Interface mutations in a minibinder designed against the ACAP1 BAR domain

The starting design is a 65-residue minibinder with two helices, and the predictions give it no well-defined position on its target. That target is the BAR domain of human Arf-GAP with coiled-coil, ANK repeat and PH domain-containing protein 1 (ACAP1). All structures and outcomes described here are computed, and none has been checked by experiment.

Target sequence: MTVKLDFEECLKDSPRFRASIELVEAEVSELETRLEKLLKLGTGLLESGRHYLAASRAFVVGICDLARLGPPEPMMAECLEKFTVSLNHKLDSHAELLDATQHTLQQQIQTLVKEGLRGFREARRDFWRGAESLEAALTHNAEVPRRRAQEAEEAGAALRTARAGYRGRALDYALQINVIEDKRKFDIMEFVLRLVEAQATHFQQGHEELSRLSQYRKELGAQLHQ

Starting binder sequence: MTEKERKEIRKKLYKKLKKLFDEDNKLYFELFKKSGGKLTKEDKKKLEKIEKKIDETTKELNENL

In silico complex, binder last:
């Protein structure tokens, strides 16, 4: 279960808030690692698919070359033409599936890693800068003797300024954390849905291609069985 | 309430909080400058009013997480 940050604890800069920040930062770091691994797996998948397509197209060419052996034979020429056209249409559909898979990885996963986490990284940097400024101001305020009234008042004002800056940055960071917790859930499901939809389109096209050959397959089978 | 409706409420409360932080900061510096660094009791009451609004808005934001 993902931790949503309590804004009351955020504005208090409580130990509970700081502990929650550390847990969330570890979770986001793990998310980044897993998304990067997924992109690498996706690259391997696409490379293997491209190699399969190249080998399959060469295989279809080899089948076509059989038709050039010897004198023309009309039954064999028709058979090889119809089936190699069908095989090439299937390979074109598969190439479209690989293209859709590549675009889905780029649009959903790569964009999430590079752009979707940008707000989080910026808010994190600003938050920790504000936390350092607040700590410095707290330390200075505690070190100024109260008998030095003007110095004590100036330290109090500086602390007030640092605390105001910290509150704004902590709010921004807490909201970015909550955005990421919501966004990762829906973006990952959207990614998987788009992959499944691309598969469904590919299989629909394959079914339609085979259906167009249905009558010819029956006729040829009957002729060969004779 | 749907998650989409809660999201819109959170967005409005976020904007309200940012505005209140700006108002609090501006008011503090105006009062500090006028007073020469020694805020009056009345000045502190003005700041407490904004802080109370911040507390109320923060509680409302938590309720809509």
């Amino acid at each position: 279960m993902t931790v949503k940050l309590d804004f009351e604890e955020c504005l208090k800069d409580s130990p509970r808030f700081r502990a929650s920040i550390e847990l969330v930062e570890a979770e986001v770091s793990e998310l980044e690692t897993r998304l990067e691994k997924l992109l690498k797996l996706g690259t391997g998948l696409l490379e293997s698919g491209r190699h399969y397509l190249a080998a399959s197209r060469a295989f279809v060419v080899g089948i076509c070359d059989l038709a050039r052996l010897g004198p023309p034979e009309p039954m064999m020429a028709e058979c090889l033409e119809k089936f190699t056209v069908s095989l090439n249409h299937k390979l074109d559909s598969h190439a479209e599936l690989l293209d859709a898979t590549q675009h889905t990885l780029q649009q959903q996963i790569q964009t999430l890693v590079k752009e979707g986490l940008r707000g989080f990284r910026e808010a994190r940097r600003d938050f920790w800068r504000g936390a350092e400024s607040l700590e410095a101001a707290l330390t200075h305020n505690a070190e100024v003797p109260r008998r030095r009234a003007q110095e004590a008042e100036e330290a109090g004002a500086a602390l007030r300024t640092a605390r105001a800056g910290y509150r704004g940055r902590a709010l921004d960071y807490a909201l970015q954390i909550n955005v990421i917790e919501d966004k990762r859930k829906f973006d990952i499901m959207e990614f998987v849905l788009r992959l499944v939809e691309a598969q469904a389109t590919h299989f629909q096209q394959g079914h339609e291609e085979l259906s167009r050959l249905s009558q010819y397959r029956k006729e040829l089978g009957a002729q060969l069985h004779q | 309430m749907t998650e989409k409706e809660r999201k819109e409420i959170r967005k409005k409360l976020y904007k309200k909080l940012k505005k209140l932080f700006d108002e609090d900061n501006k008011l503090y510096f105006e009062l500090f400058k006028k007073s020469g660094g020694k805020l009056t009791k009345e000045d502190k009451k003005k700041l407490e009013k904004i802080e109370k609004k911040i507390d109320e808005t923060t509680k409302e934001l938590n309720e809509n997480l």

Each round mutates the parent sequence, meaning the best design so far, and is judged against it.

Round 1 introduces K18->F in the binder's first helix, and predicted binding stays as poor as before. A flexible, charged side chain gives way to an aromatic ring that could bury nonpolar surface, but neither version settles reliably on the target, so there are no dependable contacts to compare. The starting design remains the parent sequence.

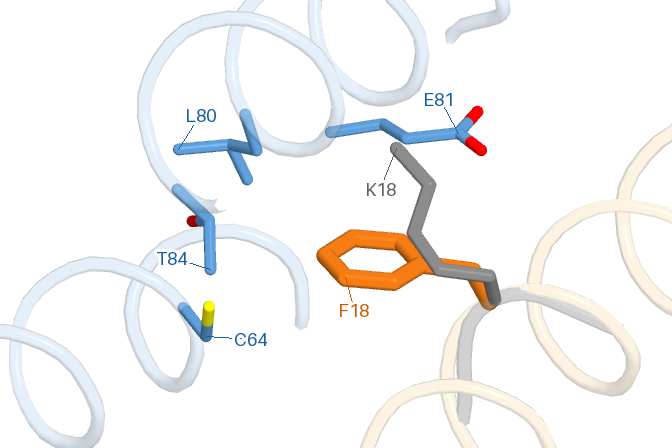
Binder mutation K18->F, with the old binder laid onto the new pose, showing the old side chain in gray, the new one in orange and target residues C64, L80, E81 and T84 in blue. Only one of the repeated predictions is pictured each time, with dashes for its possible hydrogen bonds; some don't hold up in repeat predictions, and the text doesn't count them.

Round 2 makes Y14->K, one turn earlier in the same helix, with no predicted gain. Exchanging a ring for a positive charge leaves the binder's placement just as uncertain, and the mutation is dropped.

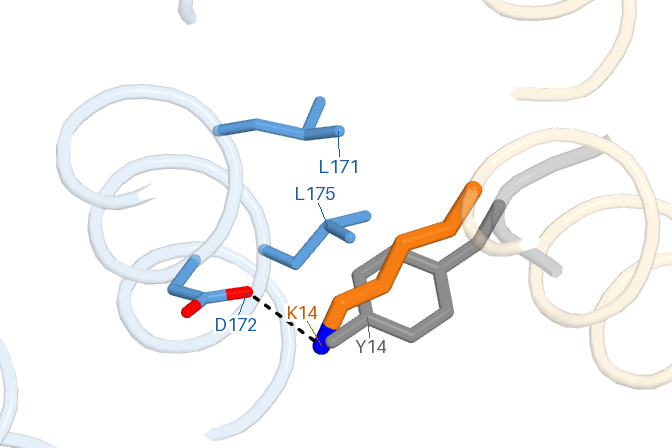
Binder mutation Y14->K, with target residues L171, D172 and L175.

Round 3 combines Y14->W in the first helix with T58->W and L61->V in the second, and predicted affinity is no better. Two bulky indole rings and a shorter aliphatic side chain do not together establish a binding mode. None of the three is kept.

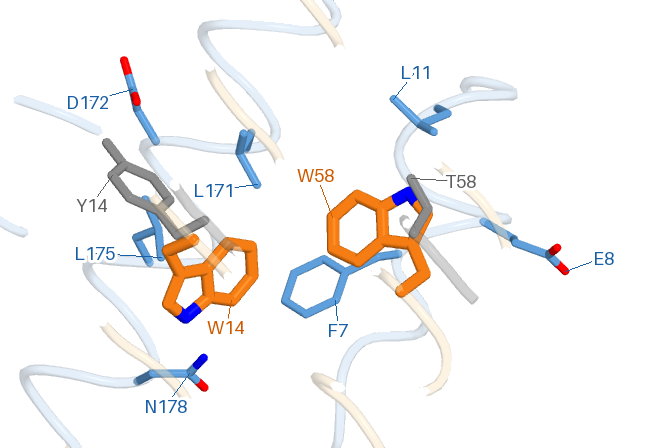
Binder mutations Y14->W and T58->W, with target residues F7, E8, L11, L171, D172, L175 and N178.

In round 4, N62->R near the end of the second helix leaves predicted binding equally poor. Arginine can pair with acidic groups, but the binder's position is too uncertain to support any such pairing, and the asparagine stays.

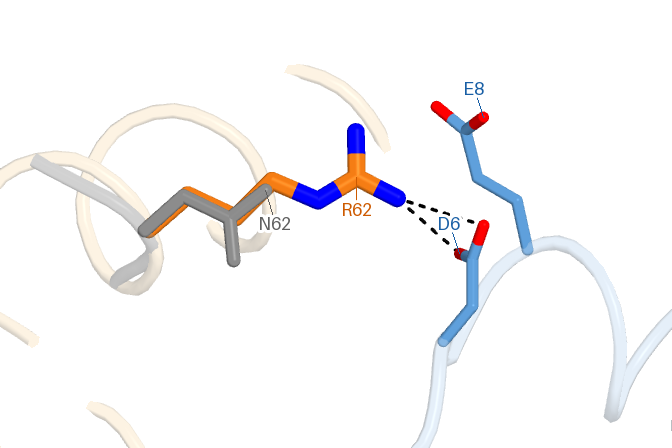
Binder mutation N62->R, with the old binder laid onto the new pose and target residues D6 and E8 drawn.

Round 5 tests L61->I in the second helix and brings neither a predicted gain nor a loss. The mutation moves a branch point while preserving size and hydrophobicity. The binder still lacks a definite site, so the parent sequence stands.

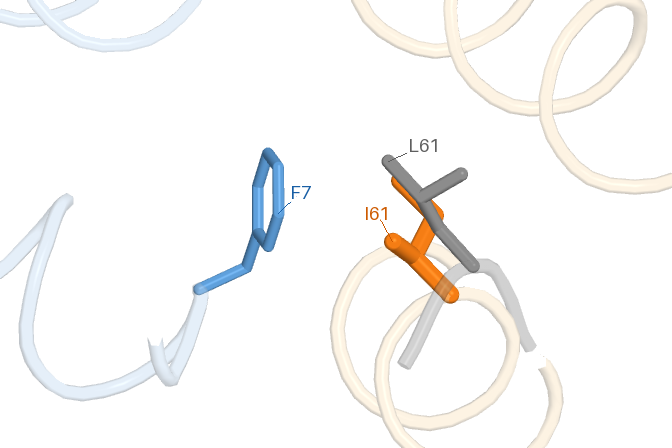
Binder mutation L61->I, with target residue F7.

Round 6 makes I54->M, also in the second helix, and predicted affinity does not shift. The longer, more pliable nonpolar side chain fails to anchor the binder and is not retained.

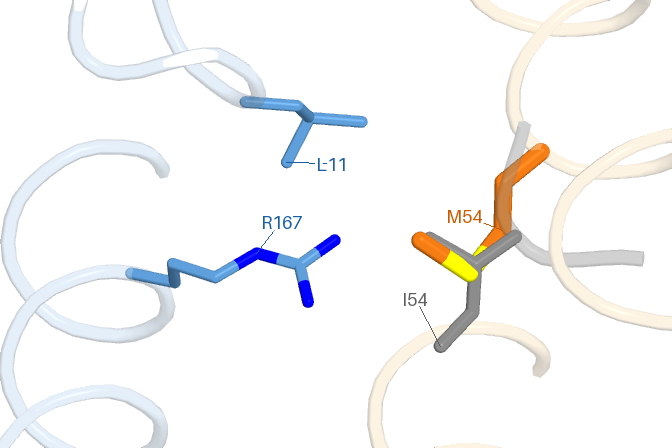
Binder mutation I54->M, with target residues L11 and R167.

Round 7 brings together K18->Y, I50->V and L65->Q, and the combination is predicted to strengthen binding. The binder now takes up a defined position. Its Y18 lies against target L171, D172 and L175 and hydrogen bonds to D172; tyrosine suits this mixed patch, offering a ring to the leucines and a hydroxyl to the carboxylate. In the binder's terminal loop, Q65 rests on target K4 and F7 and hydrogen bonds to the backbone of target L5. Binder V50, in the second helix, makes no consistent contact with the target. This round alone cannot divide the credit, and all three mutations enter the parent sequence.

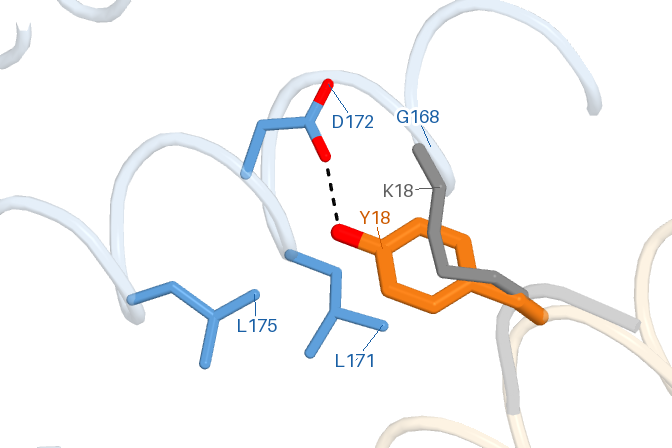
Binder mutation K18->Y, with target residues G168, L171, D172 and L175.

With F32->R in round 8, predicted affinity rises. The phenylalanine, farther along the binder's first helix, touches only target A157. Arginine preserves that contact and also reaches target E153, with which it forms a salt bridge. A long side chain with a charged tip probably fits better than a plain ring where a small nonpolar residue lies beside an acid. R32 is carried forward.

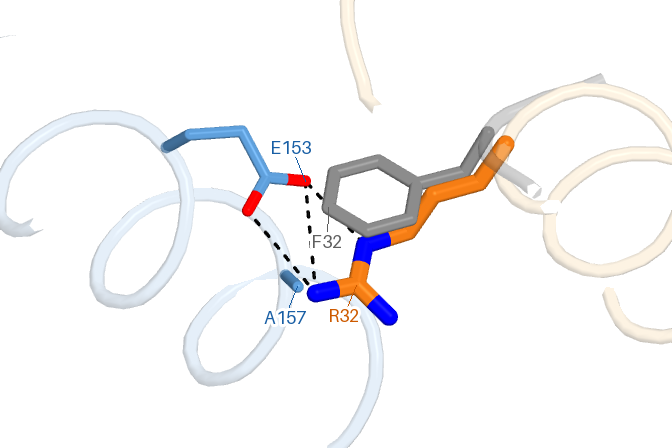
Binder mutation F32->R, with target residues E153 and A157.

Round 9 combines F29->Q, N62->Q and Q65->L, and the result is a large predicted loss. In the binder's first helix, F29 only grazes target A157 and T161, whereas Q29 hydrogen bonds to T161 and to the backbone of A157. Binder N62 lies against target D6 and F7 and hydrogen bonds to D6 and the F7 backbone. The longer Q62 bonds to the backbone of target L5 and F7 but gives up the packing and the bond to D6. Binder L65 still rests on target K4 and F7, but lacks the amide of Q65 and loses the hydrogen bond to target L5.

The effects spread along the interface. Binder Y14 parts from target F7, binder Y18 from target L175 and binder K59 from target E8, although Y18 gains packing against target G168 and D172, and binder N25 gains a hydrogen bond to target T161. Disturbance around the target's N-terminal segment is a plausible cause of the loss, but no single mutation can be blamed. All three are discarded.

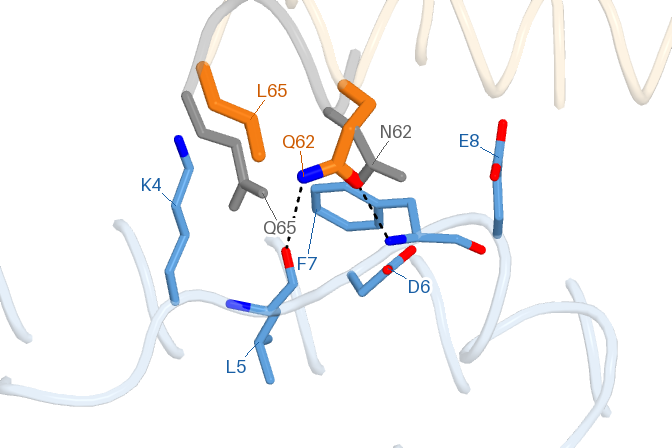
Binder mutations N62->Q and Q65->L, with target residues K4, L5, D6, F7 and E8.

Round 10 introduces Y28->D in the first helix, and predicted affinity is about the same. The tyrosine leans on target A157 and R160, and aspartate trades this packing for a salt bridge to R160. Two existing salt bridges disappear, from binder D24 to target R160 and from binder R32 to target E153. Meanwhile, target R167 gains a backbone hydrogen bond from binder F21 and contact with binder D24, and the packing of binder Y18 shifts from target L175 to D172. The new aspartate seems to take its neighbour's partner, and the changes apparently cancel. The parent sequence keeps Y28.

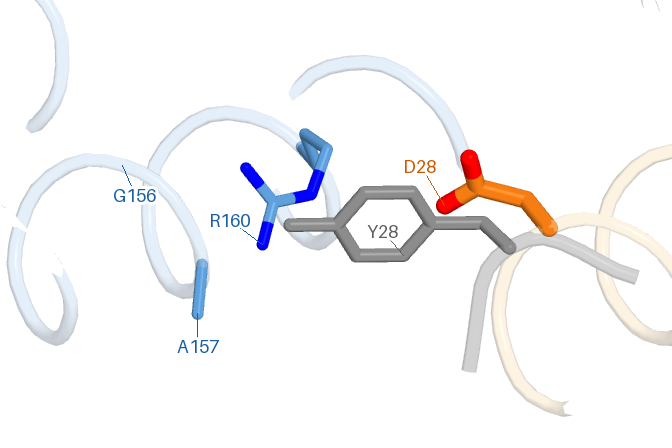
Binder mutation Y28->D, with target residues G156, A157 and R160.

Round 11 makes Y18->K, which is predicted to weaken binding. The tyrosine covers target L171 and L175 and hydrogen bonds to both the side chain and the backbone of target D172. Lysine still touches L171 and forms a salt bridge with D172, but leaves L175. Elsewhere, binder F29 gains contact with target A157 and the backbone of binder G37 bonds to target E153, while binder K59 loses target E8.

This reversion isolates one mutation from round 7 and shows that Y18 contributes to predicted binding in its own right, so it stays. Charge pairing appears not to replace a ring with a hydroxyl. The failure of phenylalanine to help in round 1 is consistent with a role for that hydroxyl, although the design there also lacks the later mutations.

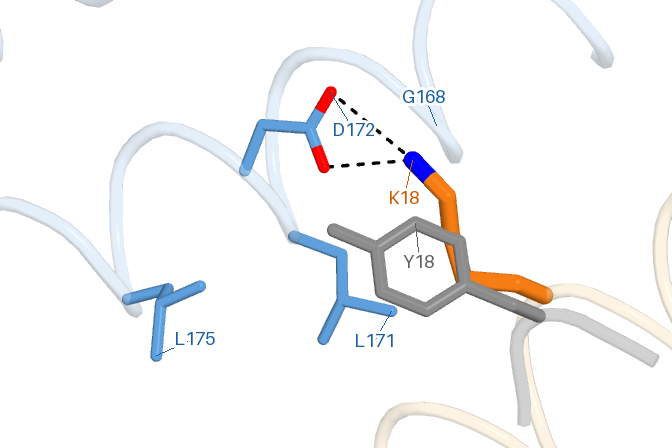
Binder mutation Y18->K, with target residues G168, L171, D172 and L175.

In round 12, T58->A in the second helix gives a predicted gain. Threonine contacts target F7, E8 and L11, while alanine contacts only F7 and E8, and binder N62 acquires a hydrogen bond to target E8. The contacts at position 58 do not themselves explain the gain. The smaller side chain may let the helix seat more comfortably, and alanine also favors helical structure more than the beta-branched threonine does. A58 joins the parent sequence.

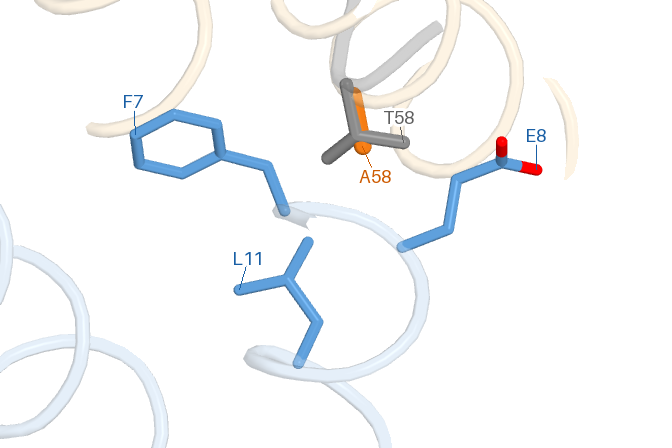
Binder mutation T58->A, with target residues F7, E8 and L11.

Round 13 tests R32->Y, and predicted affinity falls sharply. Arginine lies along target E153 and A157 and pairs with the charge of E153, whereas tyrosine only brushes target E153, E154 and A157. A new salt bridge between binder E51 and target R163 does not compensate. Both aromatic residues tried here fare worse than arginine, which suggests that the site rewards flexible reach and positive charge. The salt bridge may not be the whole explanation, since round 10 loses it at no net cost. R32 is retained.

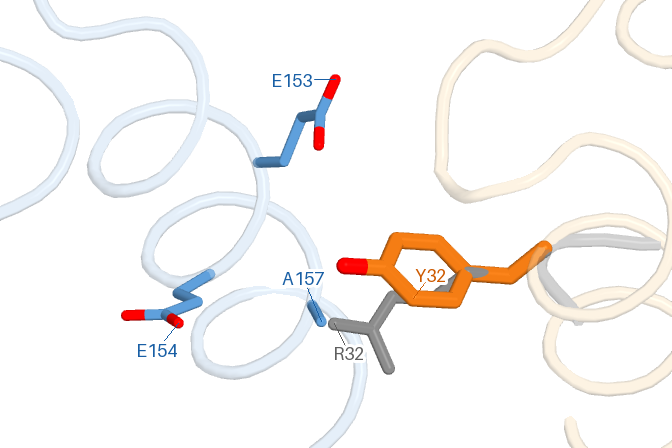
Binder mutation R32->Y, with target residues E153, E154 and A157.

Round 14 makes E51->Q in the second helix, with essentially no change in predicted affinity. The glutamate forms a salt bridge with target R167, which the neutral glutamine scarcely reaches. However, binder D24 now lies against R167 and pairs with its charge, and the backbone of binder F21 hydrogen bonds to it, while binder Y28 loses contact with target A157. One acid appears to stand in for another, and the parent sequence is left as it is.

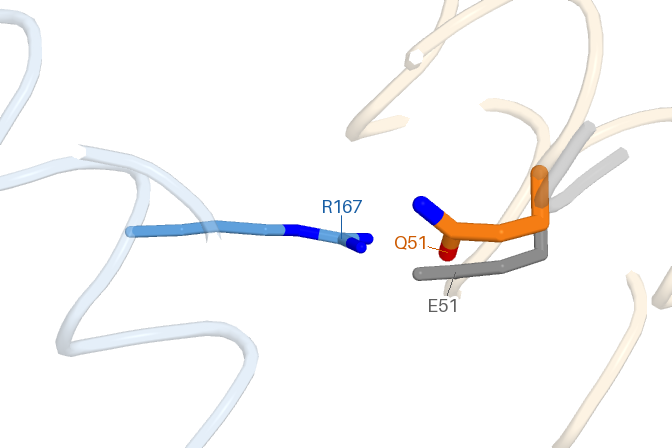
Binder mutation E51->Q, with target residue R167.

The best design overall is the one from round 12, carrying K18->Y, F32->R, I50->V, T58->A and L65->Q. It represents a large predicted gain over the start, although its interface is modelled with only moderate confidence.

Final binder sequence: MTEKERKEIRKKLYKKLYKLFDEDNKLYFELRKKSGGKLTKEDKKKLEKVEKKIDETAKELNENQ

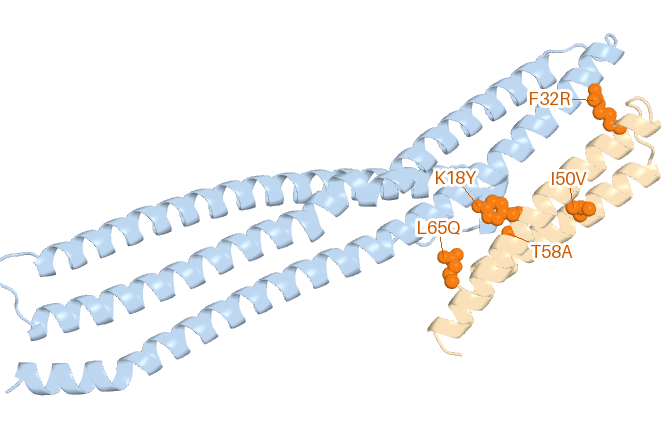
The whole final complex, with the target in pale blue, the binder in pale orange and the side chains that differ from the start as orange spheres.

The predictions favor a binder that covers the target's nonpolar patch of F7, L11, L171 and L175 with aromatic and aliphatic side chains, supplied here by binder Y14, L17, Y18, F21 and L61. The tyrosines also satisfy polar neighbours, Y14 bonding to target N178 and Y18 to target D172. Within this core, the direct evidence is strongest for tyrosine at position 18. Against the target's N-terminal segment, the favored arrangement is a small alanine at binder position 58, with K59 resting on target E8 and the amides of N62 and Q65 bonding to the target backbone. At the other end of the interface, it is arginine at binder position 32, facing target E153 and A157. Between these regions, binder N25 and Y28 add packing, and binder D24 and E51 pair with target R160 and R167, respectively.

The predictions argue against lysine at binder position 18, phenylalanine or tyrosine at 32, threonine in place of alanine at 58, and the combination of F29->Q, N62->Q and Q65->L. They tolerate aspartate at 28 or glutamine at 51 without benefit, probably because the salt bridges around the target's arginines can change partners. A new salt bridge or hydrogen bond is therefore best weighed against the packing and neighbouring contacts it displaces.